Scientist: How does a small protein grip a surface that mixes greasy side chains, charges and exposed backbone? That is the problem posed by our target, the SMC-Scp complex subunit ScpB from Thermogymnomonas acidicola.

The target sequence is MDLIRRLEALLFATRQPLSVSDLSSLVGEEEGAVRKALRQLVKQYSGDGTAMEIRRIGHRYRMALKSEYVELAMPVAEAEMSRSEIDALAYIAKHPGCFRGELRYVVGSDYKSVLQSLKKKGLIYTRRYRNSERVRLTKAFYERFEIKEQQGEGKDVS

The starting minibinder is MSLSDEFSQAFSDILDDVYKIVIVFPPDDPNIYYLQFVDEDGNILAEFEFEFGRDGRRRIRRIK

In silico complex, binder last:
Amino acid sequence: MDLIRRLEALLFATRQPLSVSDLSSLVGEEEGAVRKALRQLVKQYSGDGTAMEIRRIGHRYRMALKSEYVELAMPVAEAEMSRSEIDALAYIAKHPGCFRGELRYVVGSDYKSVLQSLKKKGLIYTRRYRNSERVRLTKAFYERFEIKEQQGEGKDVS
Amino acid sequence: MSLSDEFSQAFSDILDDVYKIVIVFPPDDPNIYYLQFVDEDGNILAEFEFEFGRDGRRRIRRIK
């Protein structure tokens, strides 16, 4: 089986971003060969022949929808959201730029899997900040969702 | 069956009419939020009350 296709299958199936080292171990090939194949795979996914892309984030790779297709997929993604995903999304909406680790206290020990699912749906992104990551909402989120913080209801001047 | 399955089913029933999903944070309780499914005219088609839970005491209640 072609190395590029094996890497593609792993990136599709994975619940977490994978490093070259992770992929090398899984496919049983040298890291140099994996790196070369990944560069070609990324190039193959950058063209118009797919709605998906392969993103490199630091030393890891992840498959995701291209931004122009996120809005189209949103109704299906919303219909399939778990309770933990809903809670995480609401927390991030209330605390934009929160640290990734804060979600552990919102949705529990599987918060990493929950965040990866929301990233695959195109609703959130992360940015590295020192030894951690900050979590933010995407443009696609704001196209389908609105955030309202109620004020003045407790502002009751008798 | 998780409570999210009931939520997902209810959402699917109104999906074609939903224009926006509004997340509402009330001022009185930091552990509560609402999801309002709203059409193009601003009508609330469905509304759910959610309670953040850390100890497995999560709650979803349909309001509308």

Colleague: Every structure and outcome here is a computed estimate, not a measurement. Initially, the binder's strand from Ile21 to Phe25 pairs with the target's backbone from Arg144 to Gln150, while other binder residues cover the target helix bearing Arg83, Ile86, Asp87 and Ala90.

Scientist: The first trial is Asp55→Asn, in a binder loop. Would it bind less well than the start?

Colleague: No, about as well, by prediction. Neither side chain touches the target steadily. The pose shifts, trading binder Arg58's polar links to target Ser84 and Asp87 for a hydrogen bond from binder Gly56's backbone to target Arg83. The start remains the current lead.

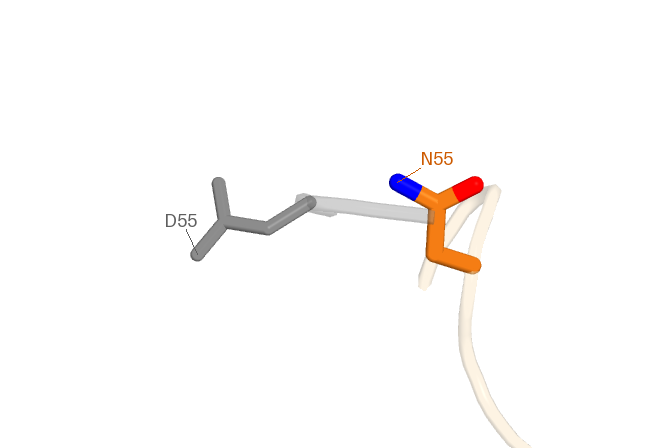
Asp55→Asn, with no target residue near enough to draw; close-ups show old side chains gray, new ones orange and target residues blue. The close-ups each come from a single predicted structure, whose polar contacts are dashed; a bond that most other predictions lack is treated as absent in the text.

Scientist: Is binding diminished by Tyr33→Arg with Phe52→Tyr?

Colleague: Yes, predicted binding is greatly diminished. Tyr33, on the binder's second strand, lies against target Ile86 and Ala90 and hydrogen-bonds to Asp87; loop residue Phe52 covers target Ala90 and Tyr91. The variant cannot be placed reliably, and either edit could be responsible.

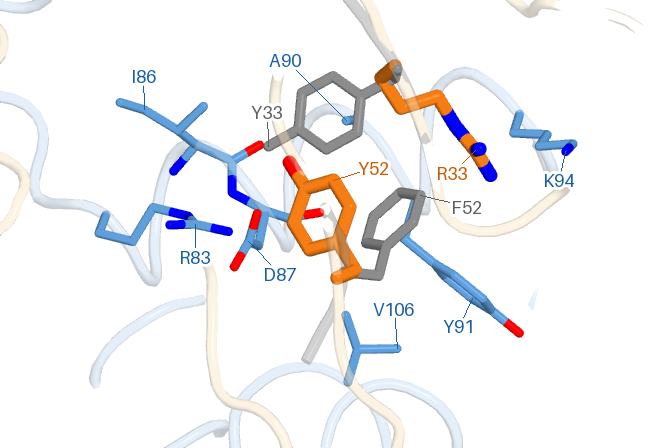
Tyr33→Arg and Phe52→Tyr overlaid on the earlier pose, near target Ile86, Asp87, Ala90 and Tyr91.

Scientist: Do Phe50→Leu and Arg54→Leu give the target a stronger partner?

Colleague: Yes, a stronger predicted partner, and this becomes the current lead. On the third strand, Leu50 keeps phenylalanine's contact with target Arg83 but not Ile86. Loop position 54 moves from target Tyr105 to Val107, a natural nonpolar match for leucine. Neither edit can be credited alone.

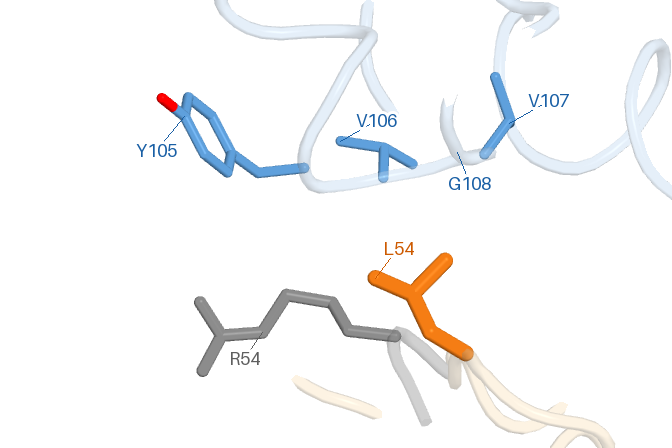
Arg54→Leu beside target Tyr105, Val106 and Val107.

Scientist: What would you expect Tyr33→Lys to do to binding?

Colleague: Probably weaken it severely. No trustworthy pose emerges. Lysine could in principle pair with target Asp87, but it lacks the ring that covers Ile86 and Ala90, so I infer that charge is no substitute.

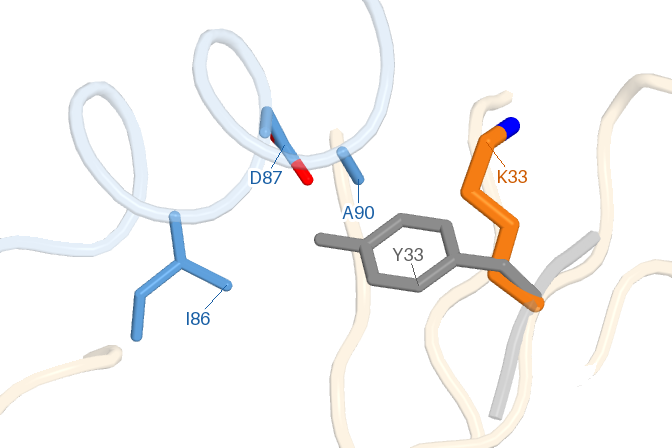
Tyr33→Lys overlaid on the earlier pose, with target Ile86, Asp87 and Ala90.

Scientist: Does Pro30→Asp improve or worsen binding?

Colleague: Neither; the prediction looks neutral, so it is not kept. This loop proline only grazes target Lys94, whereas aspartate forms a salt bridge with it. Binder Phe11 and Phe52 lose contact with target Glu78 and Tyr91, respectively, perhaps offsetting the gain.

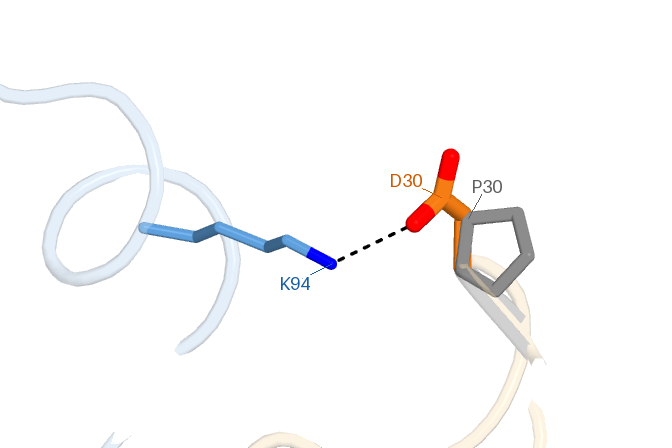
Pro30→Asp next to target Lys94.

Scientist: True or false: relative to the current lead, Leu50→Lys would favor binding.

Colleague: False; it is predicted to disfavor binding. Lysine gives up leucine's contact with target Arg83 for a salt bridge to Asp87. The pose shifts, and binder Glu51 loses its backbone hydrogen bond to Arg83, while binder Phe11 and Leu15 leave target Ala79 and Pro75. The bridge apparently costs more than it earns.

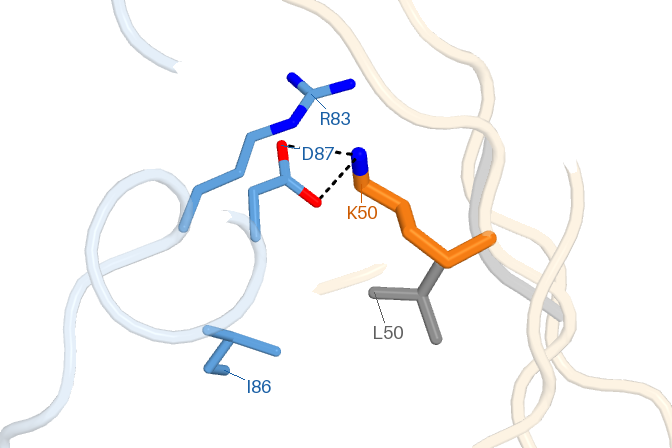
Leu50→Lys among target Arg83, Ile86 and Asp87.

Scientist: Would a variant with Phe25→Trp, Pro26→Ala and Glu51→Lys bind less well?

Colleague: Yes, far less well in the prediction, with no dependable placement. Phe25 normally nestles among target Ala90, Ala93, Lys94 and Ile147 while pairing with the target's strand. Pro26 brushes target Gln150, and Glu51's backbone bonds to target Arg83. Tryptophan may be too bulky, but the three edits cannot be separated.

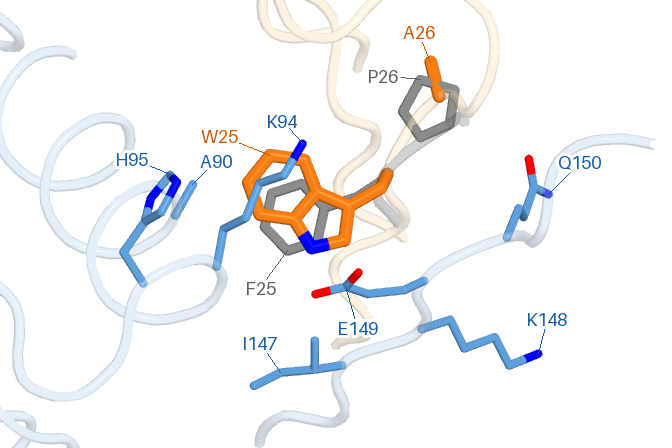
Phe25→Trp and Pro26→Ala overlaid on the earlier pose, near target Ala90, Lys94, Ile147 and Gln150.

Scientist: Is binding diminished by Leu3→Glu, in the binder's helix?

Colleague: No, it is predicted to be undiminished, though the current lead stays. Leucine rests against target Arg83 and Ile86; glutamate makes no lasting contact. Binder Leu35 now reaches Ile86, which may compensate.

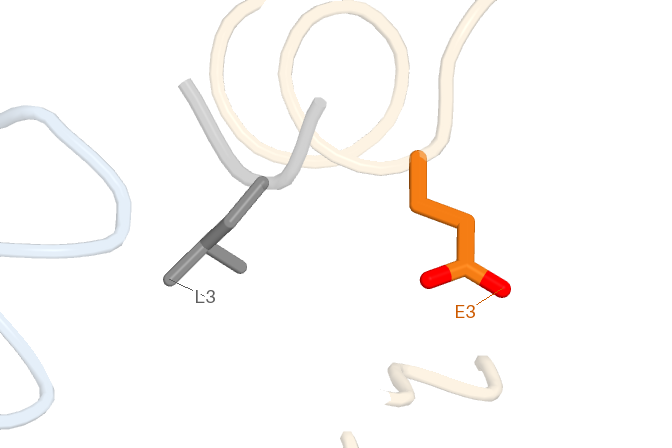
Leu3→Glu, with no target residue close enough to draw.

Scientist: Does combining Leu3→Glu, Tyr19→Asp and Ile60→Phe make a stronger partner?

Colleague: No, an equivalent one as modelled, so none is retained. This time Glu3 forms a salt bridge with target Arg83. Strand position 19 loses its backbone hydrogen bond to target Arg144, and position 60 only skims Arg83 with either side chain. The gains and losses may cancel.

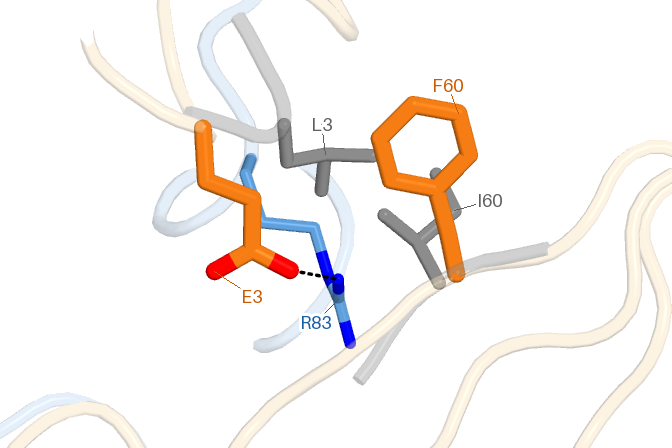
Leu3→Glu and Ile60→Phe around target Arg83.

Scientist: What would you expect from Phe7→Thr, Tyr33→Trp and Leu50→Tyr?

Colleague: Probably much weaker binding. The pose moves, and helix position 7 leaves target Ile86 for Met52. Trp33 still covers target Ile86 and Ala90 but loses the hydrogen bond to Asp87, and Tyr50 leaves Arg83, scarcely reaching Asp87. Binder Val22 and Ile23 also lose contacts along the target's strand. No single edit can be blamed.

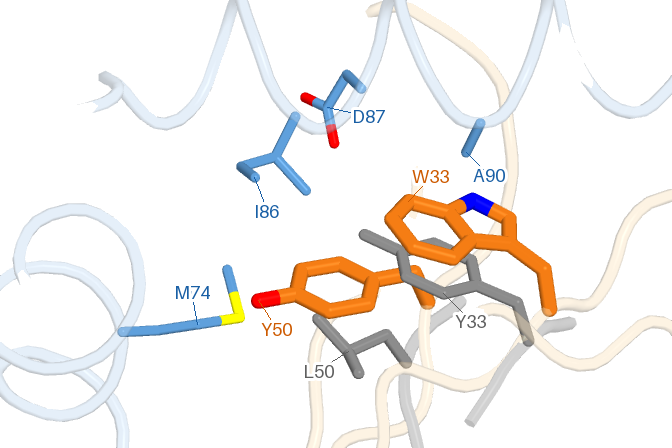
Tyr33→Trp and Leu50→Tyr, with target Met74, Ile86, Asp87 and Ala90.

Scientist: Does Asp13→Tyr improve or worsen binding?

Colleague: It improves predicted binding and joins the current lead. The loop aspartate has no steady partner, and tyrosine only brushes target Arg15, Arg62 and Glu80. The benefit may be indirect: binder Gln9, Phe11 and Ile14 now meet target Met74, Met81 and Ala73, respectively, while contacts with target Pro75, Glu78 and Ala79 go.

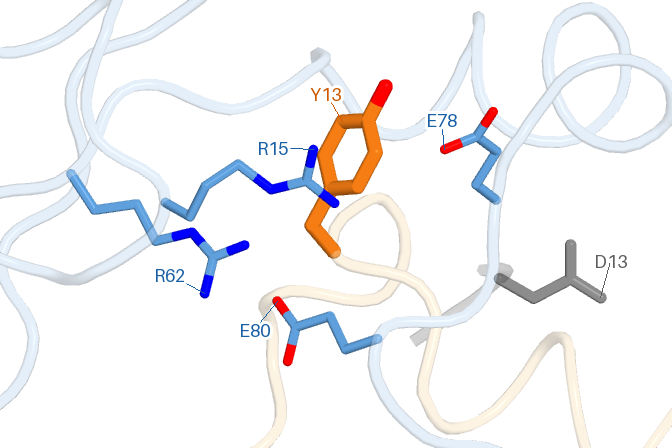
Asp13→Tyr near target Arg15, Arg62, Glu78 and Glu80.

Scientist: True or false: Tyr33→His would favor binding.

Colleague: False; it is expected to disfavor binding heavily, leaving no credible pose. Histidine has a ring, but it is smaller and more polar, and presumably cannot both cover target Ile86 and Ala90 and reach Asp87.

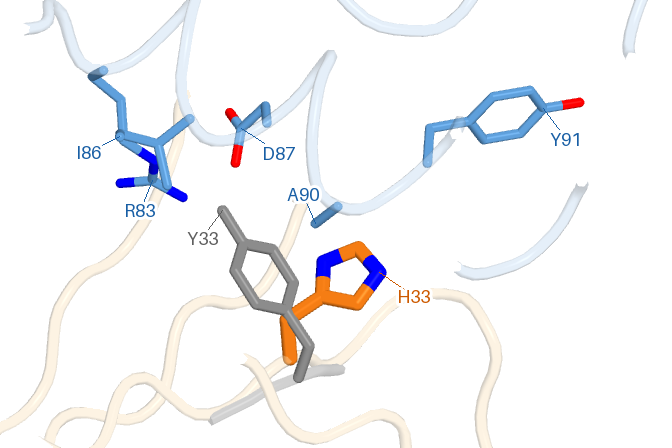
Tyr33→His overlaid on the earlier pose, facing target Ile86, Asp87 and Ala90.

Scientist: Would the Asp16→Thr variant bind less well than the current lead?

Colleague: No, about as well in the model, and it is not adopted. This loop aspartate forms salt bridges with target Arg55 and Arg62, which threonine hardly touches. Binder Tyr13 settles against Arg62 instead, and the bridges appear dispensable.

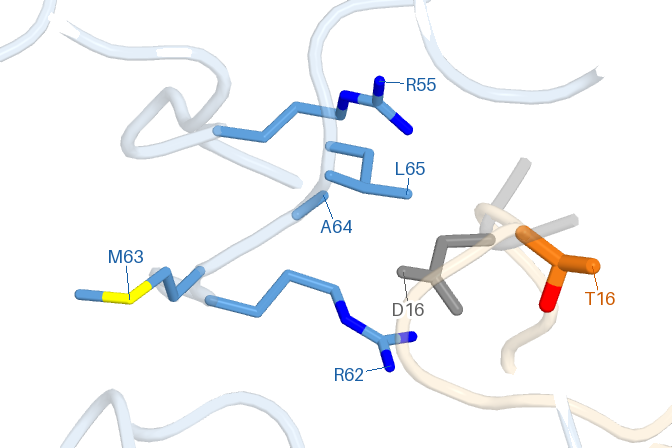
Asp16→Thr beside target Arg55, Arg62 and Ala64.

Scientist: Is binding diminished by Phe11→Asp, Asp16→Leu and Ala46→Glu?

Colleague: Yes, the prediction has it diminished. Helix residue Phe11 lies against target Met81 and Ile86, and aspartate loses both. Leu16 loses the arginine bridges, while strand position 46 touches nothing steadily either way. The pose shifts, pulling binder Gln9 and Ile14 off target Met74, Ala73 and Ala77. Since threonine is tolerated at 16, I suspect Phe11→Asp, though it is not isolated.

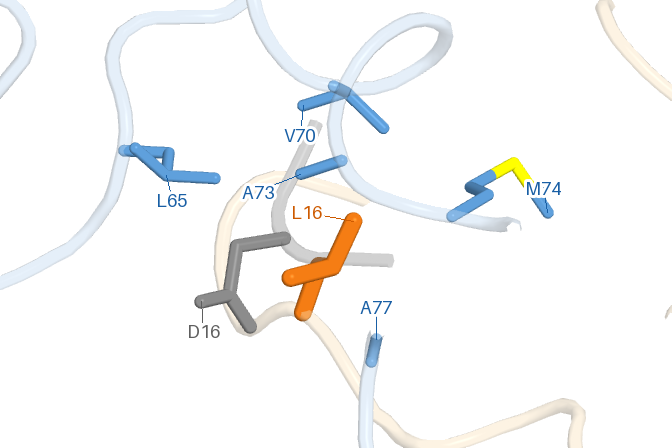
Asp16→Leu, with target Leu65, Val70, Ala73, Met74 and Ala77.

Scientist: Do Val22→Asn and Tyr33→His give the target a stronger partner?

Colleague: No, a far weaker one by prediction, with its placement uncertain. Val22, on the pairing strand, normally leans on target Glu146 and Lys148. Replacing Tyr33 with histidine is damaging enough alone, so we learn little about asparagine.

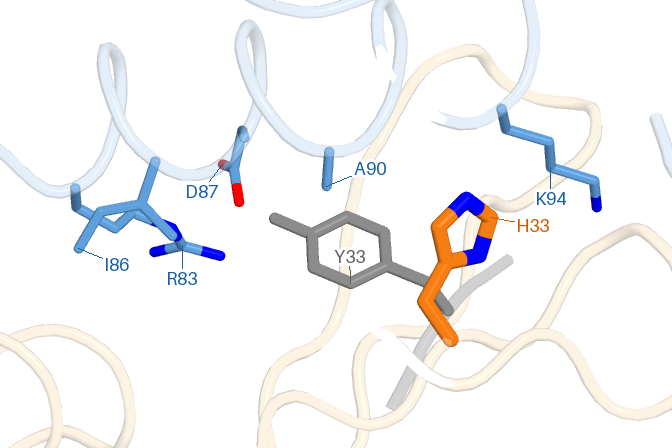
Tyr33→His near target Ile86, Asp87 and Ala90.

Scientist: What would you expect Asp5→Asn, Ala10→Phe and Arg58→Gly to do?

Colleague: Probably strengthen binding, so all three are kept. Helix positions 5 and 10 have no steady target contact before or after. Loop residue Arg58 bonds to target Ser84 and Asp87, but sits close to the like charge of Arg83. Gly58 instead hydrogen-bonds to Arg83 through its backbone, and the backbones of binder Asp55 and Gly56 gain bonds to target Val107 and Ser84. Less repulsion and a closer-fitting loop are plausible reasons, though glycine's share is unproven.

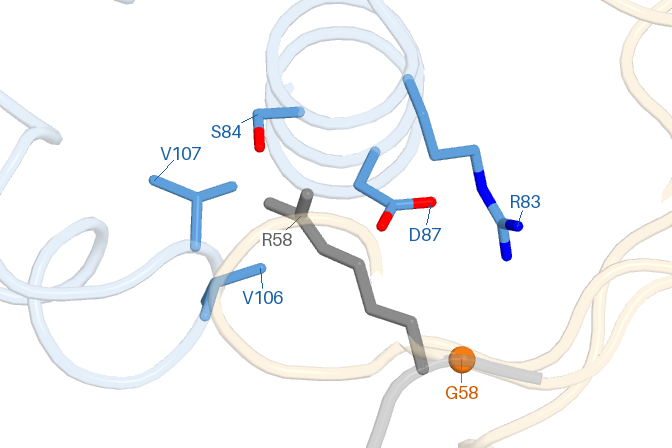
Arg58→Gly among target Arg83, Ser84, Asp87 and Val107.

Scientist: Which design is best overall?

Colleague: That one, carrying Asp5→Asn, Ala10→Phe, Asp13→Tyr, Phe50→Leu, Arg54→Leu and Arg58→Gly. Its interface is confidently modelled, and it is predicted to bind far better than the start.

Its sequence is MSLSNEFSQFFSYILDDVYKIVIVFPPDDPNIYYLQFVDEDGNILAEFELEFGLDGRGRIRRIK

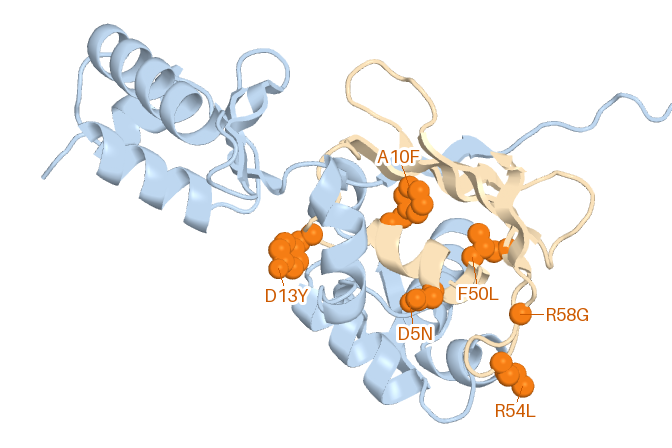
The final complex, with the target pale blue, the binder pale orange and side chains that differ from the start as orange spheres.

Scientist: So what does this target want from a binder?

Colleague: The predictions favor a strand at binder positions 21 to 25 that pairs with target Arg144 through Gln150, with nonpolar Ile23 and Phe25 tucked against the neighboring helix. The clearest requirement is binder Tyr33, combining a ring over target Ile86 and Ala90 with a hydrogen bond to Asp87; every variant replacing it fares far worse.

Around that core, they favor nonpolar binder side chains at 7, 11, 14, 50, 52 and 54, tyrosine at 13, and a loop whose backbone can meet target Arg83, Ser84 and Val107, though much of this rests on contacts or combined edits. They discourage lysine at 50 and, more tentatively, aspartate at 11 and positive charge beside target Arg83. Added salt bridges bring no predicted gain here, so avoid trading a snug contact for one.